A minibinder for Kyrpidia PhnG

A tyrosine lies on a beta strand of PhnG, a phosphonate C-P lyase system protein from Kyrpidia, offering a flat aromatic face amid acidic and nonpolar side chains. Nearby are an open strand edge and flanking helices. The structures and outcomes described here are all computed, and none has been tested by experiment.

The target sequence is: MNSERRTRILQTVPMERLSAWVDEVGRLGDVRWIKPARPGLVMMRARETVRQEEFYVGEIHVCESTVSVDGEWGYGVAMGNQPERADGLAVLDAVFHSSQEKWKSLVREIEDWLVAEEARQEEAWRKEFALVRRSRVDFEMMDEEDGGLDGRSTI

The starting minibinder, of 63 residues, is: PIEVKLKIEITIDGSTITIDATYRRLDDDDDDDDDDERLFRLIKAFASAAMANFLRKLYKKRR

In silico complex, binder last:
Amino acid sequence: MNSERRTRILQTVPMERLSAWVDEVGRLGDVRWIKPARPGLVMMRARETVRQEEFYVGEIHVCESTVSVDGEWGYGVAMGNQPERADGLAVLDAVFHSSQEKWKSLVREIEDWLVAEEARQEEAWRKEFALVRRSRVDFEMMDEEDGGLDGRSTI
Amino acid sequence: PIEVKLKIEITIDGSTITIDATYRRLDDDDDDDDDDERLFRLIKAFASAAMANFLRKLYKKRR
Repeated sequence: MNSERRTRILQTVPMERLSAWVDEVGRLGDVRWIKPARPGLVMMRARETVRQEEFYVGEIHVCESTVSVDGEWGYGVAMGNQPERADGLAVLDAVFHSSQEKWKSLVREIEDWLVAEEARQEEAWRKEFALVRRSRVDFEMMDEEDGGLDGRSTI
Repeated sequence: PIEVKLKIEITIDGSTITIDATYRRLDDDDDDDDDDERLFRLIKAFASAAMANFLRKLYKKRR
């Protein structure tokens, strides 16, 4: 499971659980904040190809955070005004990119939660999709290997 | 200031909707010292998910 998918699923994790995971990382590793949580804004505009009309879709407020855990950098993004969530997600992102053996038990625990939560989210989506007749929504979001391109997603 | 370009194509009943998005940090003291592609991939994923949810709600209401 890549970092983008993990971060999206973790948006729903209860803060008590996230904090417990982060506290364990702090006990077993050296957590250093490179850029503590700070706000950002995503502005979106859409263009329909048939009429070539441009319309404002909206703004997404996020908090971003950058951390180091034992020298491994991690990045966290949380929707809305959630600086503590962004900080926690950054810590977990660093841990997931680490190759150190001491994280294996924690990573397994988090992965078990991720699998269960993703299955729950997918089931909810399937129920909504069954109500949408005669329409199909295909998303294309390109995975980013360099800056500036969209990822591909099927939802 | 950092601008991240995001392009998403969504096909609904034969129509394609292209979404252009930009990202801007709201911190006035931010320097352009170290931008990582991993961070911007996360932000692009949020924009894509938000648009997917918006479109699902739109098509659910229309039908």

The binder's second strand pairs with the target's edge from Leu41 to Thr49, while its helix crosses the target's Tyr75 and Val77. Each mutant is made from, and compared with, the best design so far, and mutations always belong to the binder.

The Ala45Leu and Ala52Phe mutant is predicted to lose affinity and is set aside. Leucine meets target Glu4 just as alanine does, while phenylalanine gives up the contact of binder Ala52 with target Phe139. The binder shifts, and its Leu42 leaves target Val77, suggesting that the added bulk is poorly accommodated.

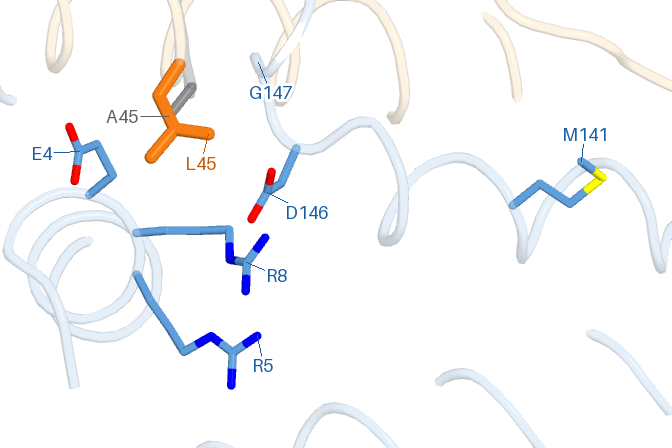
Ala45Leu near target Glu4 and Arg8, with the old side chain gray, the new one orange and target residues blue. Here and below, any dashes link polar atoms that lie close in one sampled model; some don't hold up in repeat predictions, and the text doesn't count them.

The Lys7Gln, Arg38Ile and Leu39Gly mutant is expected to lose much of its affinity and is discarded. It cannot be placed reliably on the target. Binder Lys7 has no steady partner to lose, but binder Arg38 and Leu39 both cover target Tyr75, and the arginine forms a salt bridge with target Asp93. Stripping this patch is the likely cause.

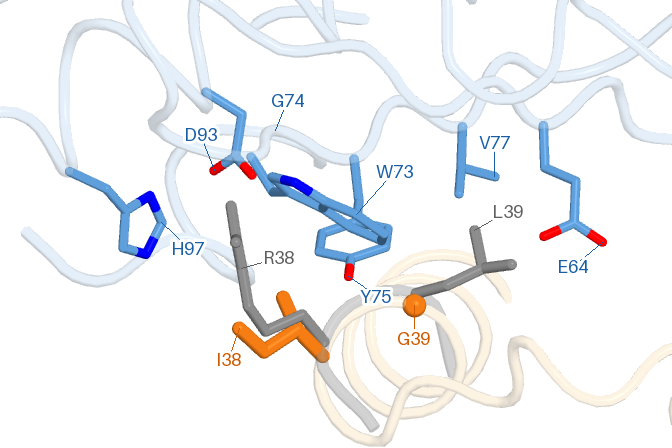
Arg38Ile and Leu39Gly with target Glu64, Tyr75, Asp93 and His97.

Once Ala21Gly and Leu42Lys are made, the modelled interaction is roughly preserved, and the starting design stays. Binder position 21 only grazes the target in either form. Lysine keeps leucine's contacts with target Tyr75 and Val77, and adds hydrogen bonds to target Ser3 and Thr7 and a salt bridge to Asp93. These may only repay the cost of removing its charge from water.

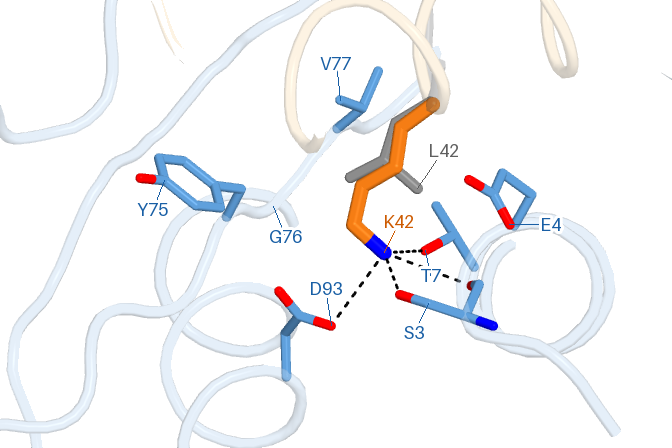
Leu42Lys among target Ser3, Thr7, Tyr75, Val77 and Asp93.

Swapped into the starting design, Ser15Arg and Thr18Val boost predicted binding, and both are carried forward. Binder position 15 remains marginal to the interface. Valine keeps the backbone hydrogen bond to target Arg47 and now also rests against that residue and Thr49. In the shifted pose, binder Met51 and Phe54 reach target Tyr56. A nonpolar, strand-favoring side chain plausibly helps, though valine is not tested alone.

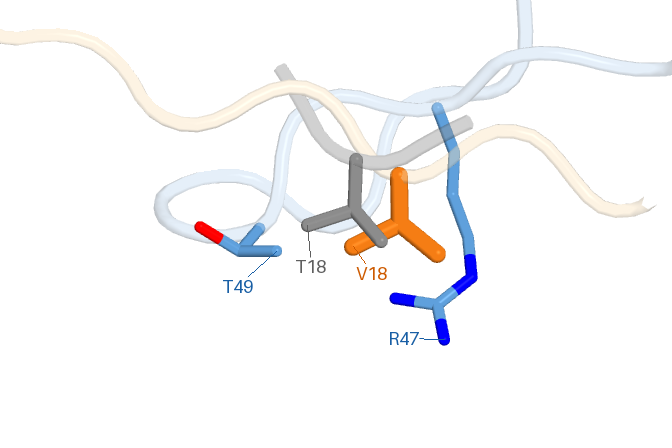
Thr18Val beside target Arg47 and Thr49.

Following Asp20Gly and Asp36Gly, predicted affinity decreases, and neither is kept. Binder Gly20 retains the backbone bond to target Arg45, but binder Val18 and Ile19 lose packing against target Arg47 and Met44. Binder position 36 loses only a glancing contact with target Tyr75. Glycine's flexibility may loosen the paired strand.

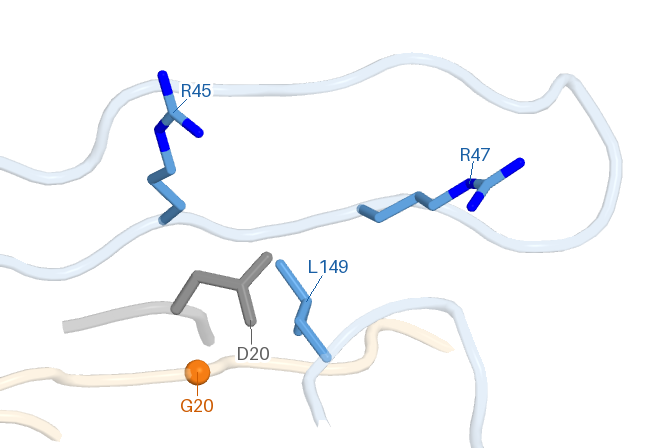
Asp20Gly beside target Arg45 and Arg47.

The Arg38Lys and Phe46Tyr mutant suffers a large loss of predicted affinity and is dropped. Lysine still lies on target Tyr75, but lacks arginine's salt bridge to target Asp93 and its hydrogen bonds to target His97 and the Trp73 backbone. Tyrosine keeps target Gln11 and Met79 but loses Val62. Charge alone probably cannot replace the branched guanidinium group, although the new hydroxyl may also contribute.

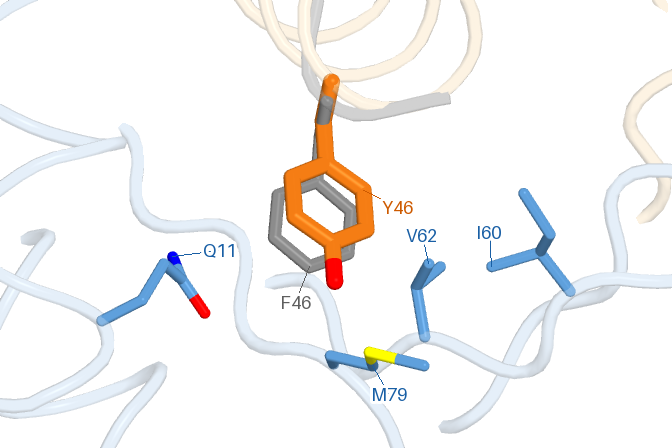
Phe46Tyr among target Gln11, Ile60, Val62 and Met79.

The Glu9Arg and Ala45Gln mutant is expected to lose affinity and is not retained. Binder Arg9 makes a backbone hydrogen bond to target Glu140, and the glutamine bonds to target Thr7. However, the pose moves and binder Leu42 parts from target Ser3 and Glu4, so the new bonds may come at the expense of existing packing.

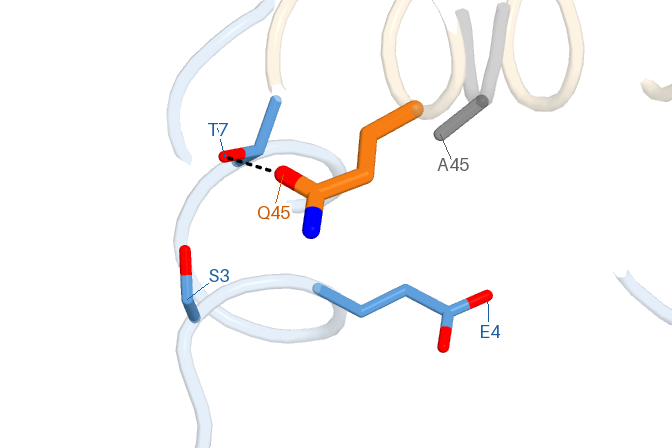
Ala45Gln near target Ser3, Glu4 and Thr7.

Once Thr16Asn and Met51Asn are made, the computed interaction is undermined, and both are left behind. Binder Asn16 holds the backbone pairing with target Thr49 but loses threonine's other contacts there. Binder Asn51 touches target Met44 but no longer Tyr56. A short amide seems a poor substitute for nonpolar surface at one or both sites.

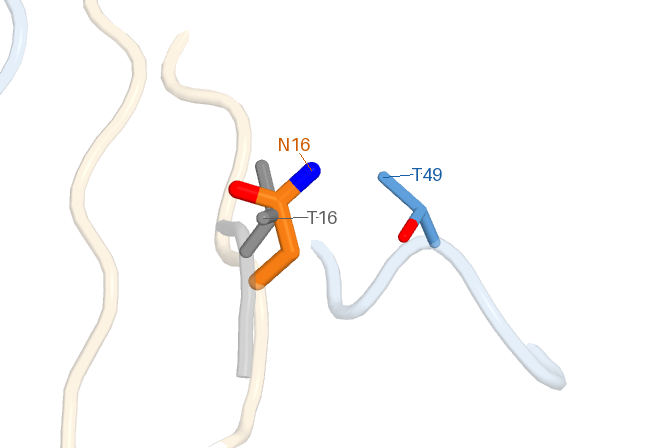
Thr16Asn beside target Thr49, with the old binder laid onto the new pose.

Introduced into the best design so far, Phe54Thr and Lys57Met leave predicted binding about the same and are not adopted. Threonine maintains the contact with target Tyr56, and binder position 57 has no steady partner before or after. An aromatic ring thus appears dispensable at binder position 54.

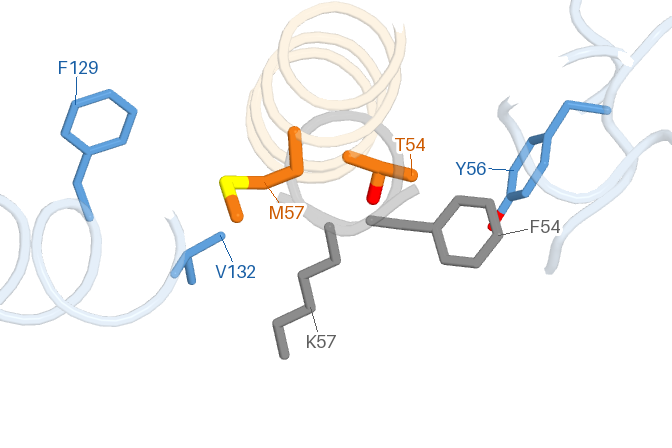
Phe54Thr and Lys57Met with target Tyr56, Phe129 and Val132.

After Ala50Trp and Phe54Gln, computed affinity is roughly maintained, and the best design so far stands. Where alanine merely brushes target Ile60, tryptophan spreads over target Met44, Tyr56, Ile60 and Met79. Glutamine largely withdraws from target Tyr56. A gain and a loss may cancel, but the pair cannot establish that.

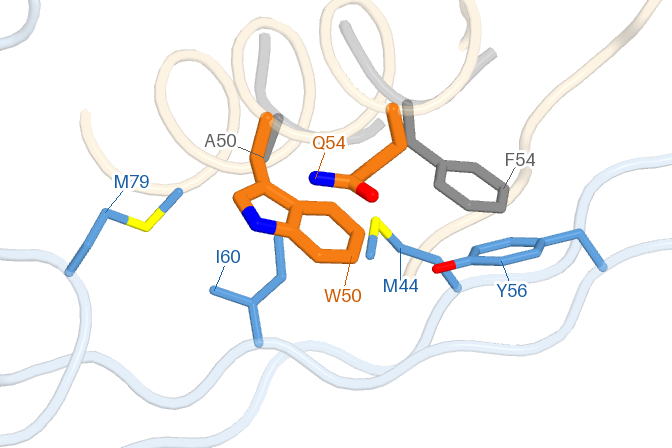
Ala50Trp and Phe54Gln with target Met44, Tyr56, Ile60 and Met79.

The Glu9Arg and Ala49Arg mutant loses predicted affinity and is set aside. Binder position 9 only skims target Met142 either way. Binder position 49 trades its contact with target Phe139 for a place against target Arg8, and repulsion between the arginines is a reasonable explanation.

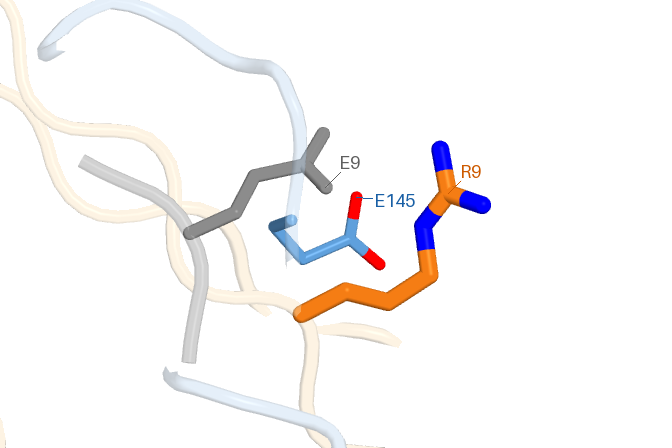
Glu9Arg near target Glu145, with the old binder laid onto the new pose.

The Ile12Tyr and Tyr23Ser mutant is expected to bind far more weakly and is discarded. No dependable pose emerges. Beforehand, binder Ile12 touches target Ser135, while binder Tyr23 lies across target Gly40, Leu41, Val42 and Val62 and hydrogen bonds to Glu64. Serine is probably too short for either of tyrosine's roles.

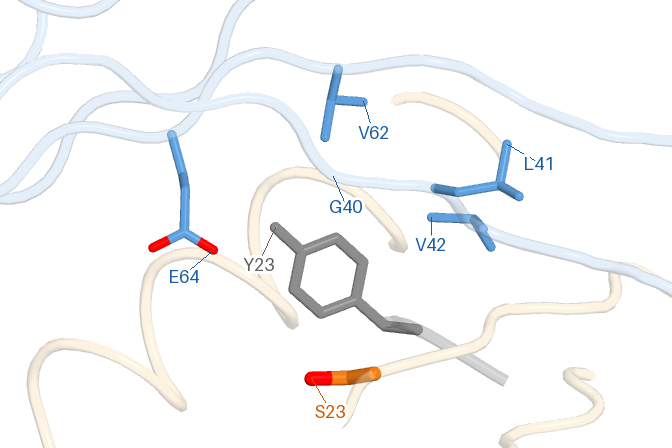
Tyr23Ser with target Gly40, Val42, Val62 and Glu64, the mutant laid onto the earlier design's pose.

Once Tyr23Gln and Lys44Met are made, the predicted interaction is severely undermined, and neither is kept. Again the binder's placement is uncertain. Since binder Lys44 has no lasting target contact, suspicion falls on the missing tyrosine: glutamine can form hydrogen bonds but has no ring to cover the sheet.

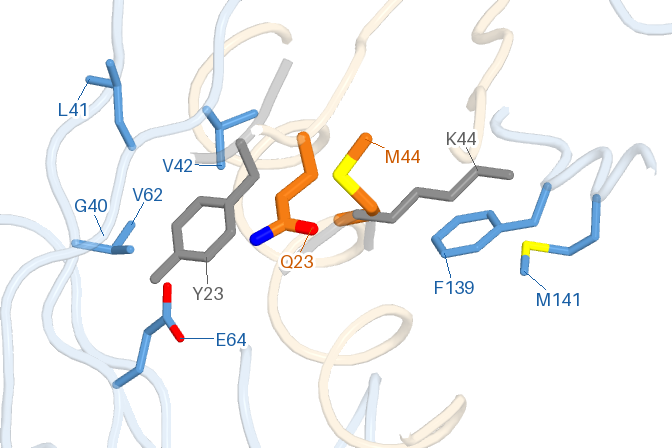
Tyr23Gln and Lys44Met with target Val42, Val62, Glu64, Phe139 and Met141.

Placed in the best design so far, Glu9Thr and Phe54Leu impair modelled binding and are dropped. Threonine loses only a faint contact with target Met142. Leucine leaves target Tyr56 and scarcely reaches target Val57, while binder Ile17 and Met51 slip off target Phe55 and Tyr56. Disturbance of this aromatic patch may account for the loss.

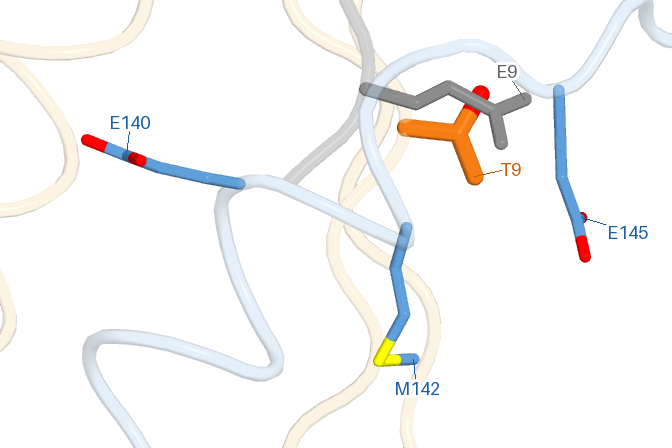
Glu9Thr near target Glu140, Met142 and Glu145.

Following Ala50Leu and Lys60Ala, predicted affinity increases, and both are carried forward. Leucine extends to target Ile60 and Met79, a hydrophobic surface that alanine hardly reaches. Binder Ala60 settles against target Val132, whereas lysine only skirts target Glu128 and Phe129. Filling one gap and trimming a long charged side chain may together seat the helix better.

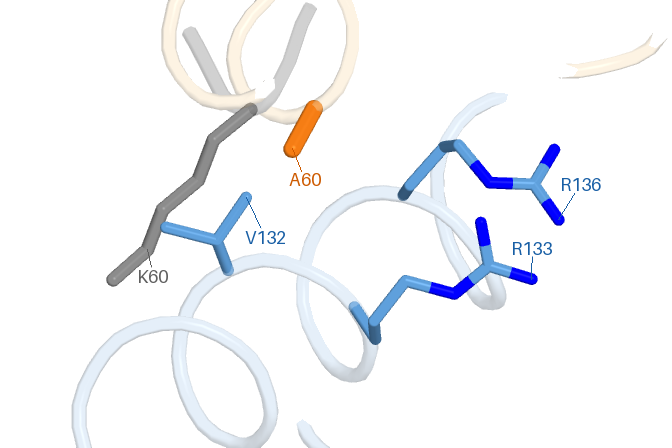
Lys60Ala with target Val132, Arg133 and Arg136, the old binder laid onto the new pose.

The Asp20Thr and Phe54Arg mutant is computed to lose affinity and is not retained. Threonine preserves the backbone pairing but forfeits a salt bridge that binder Asp20 makes at this stage with target Arg47. Arginine finds no steady partner, and the binder loses contacts with target Phe55 and Tyr56. Either mutation could be responsible.

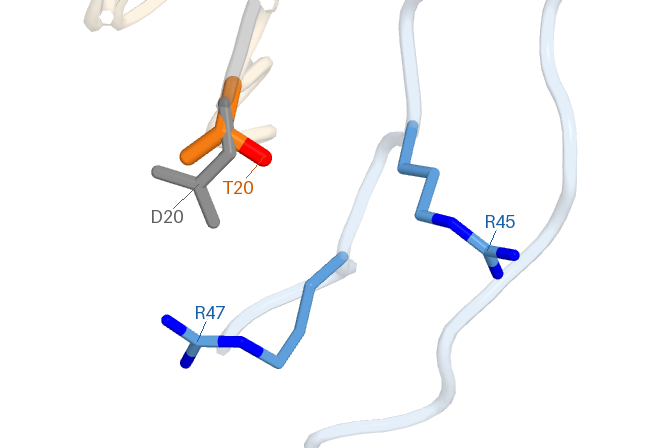
Asp20Thr beside target Arg45 and Arg47.

The Phe46Leu, Lys57Leu and Lys61Ala mutant is expected to gain affinity, and all three mutations are kept. Binder Leu46 retains target Gln11 and Met79 and exchanges Val62 for Thr7, Arg8 and Val77. Binder Leu57 replaces a salt bridge to target Glu128 with packing across target Glu128, Phe129 and Val132, while binder Ala61 lightly touches target Val132 and Arg136. A closer fit to both target helices is the likely benefit, though the credit cannot be divided.

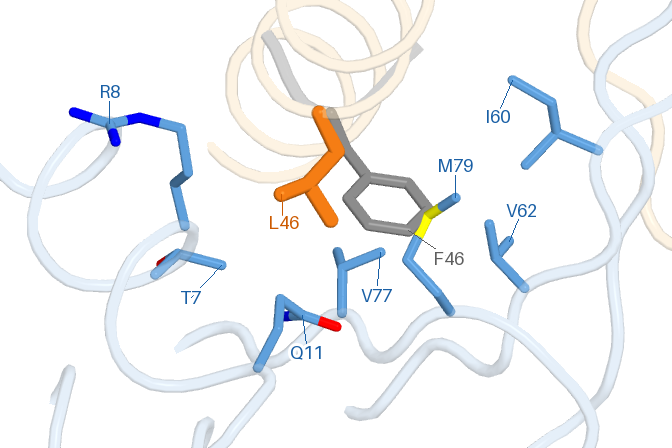
Phe46Leu among target Thr7, Arg8, Gln11, Val77 and Met79.

Once Ile43Glu and Arg62Met are made, the modelled interaction is greatly weakened, and the pair is discarded. Glutamate abandons isoleucine's contact with target Val77, while methionine loses only a slight one with target Arg136. The pose shifts, breaking the bond from binder Arg38 to the target's Trp73 backbone. A carboxylate is probably ill suited to this nonpolar spot.

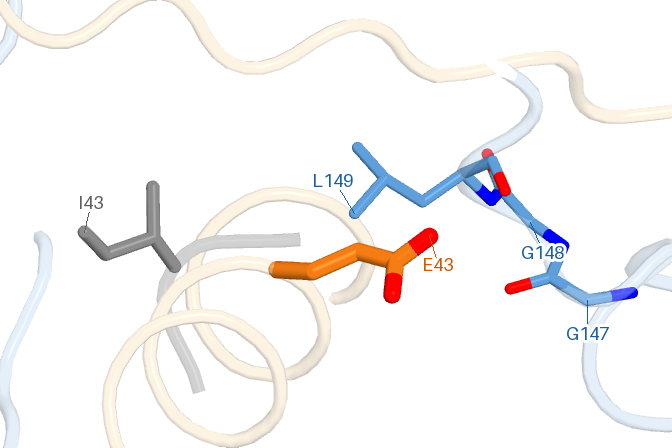
Ile43Glu near target Gly147, Gly148 and Leu149, with the old binder laid onto the new pose.

The best design overall carries Ser15Arg, Thr18Val, Phe46Leu, Ala50Leu, Lys57Leu, Lys60Ala and Lys61Ala, and is predicted to bind far better than the starting design.

Its sequence is: PIEVKLKIEITIDGRTIVIDATYRRLDDDDDDDDDDERLFRLIKALASALMANFLRLLYAARR

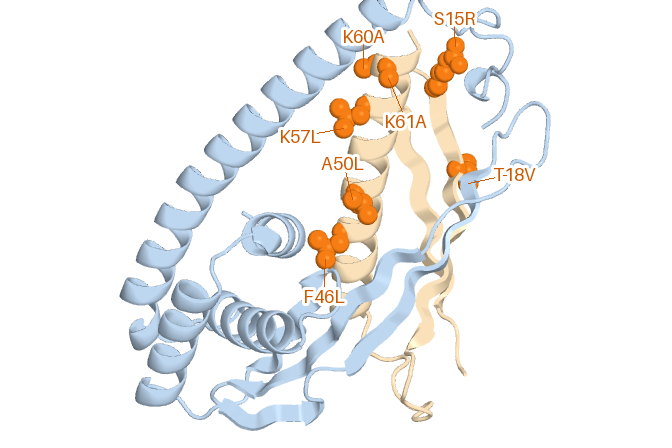
The final complex, with the target pale blue, the binder pale orange and side chains that differ from the start as orange spheres.

The predictions favor a binder that extends the target's sheet and lays a closely fitted helix across it, though each preference is inferred from mutations made in combination. Binder positions 18, 20, 22 and 24 pair through their backbones with target Arg47, Arg45, Met43 and Leu41, with valine favored at 18 and aspartate retained at 20. The apparent anchors both combine packing with polar bonds: binder Tyr23 over target Val42, Val62 and Glu64, and binder Arg38 among target Tyr75, Asp93 and His97.

Along the binder's helix, the predictions favor aliphatic side chains: Leu39 on target Tyr75, Ile43 on target Val77, Leu46 by target Met79, Leu50 on target Ile60, and Leu57 with a small Ala60 against the target helix bearing Phe129. Binder position 42 appears to tolerate lysine, and 54 threonine or glutamine. The changes to avoid in the binder are replacement of either anchor, glycine at 20 or 39, larger residues at 45, a negative charge facing target Val77 and a positive charge facing target Arg8.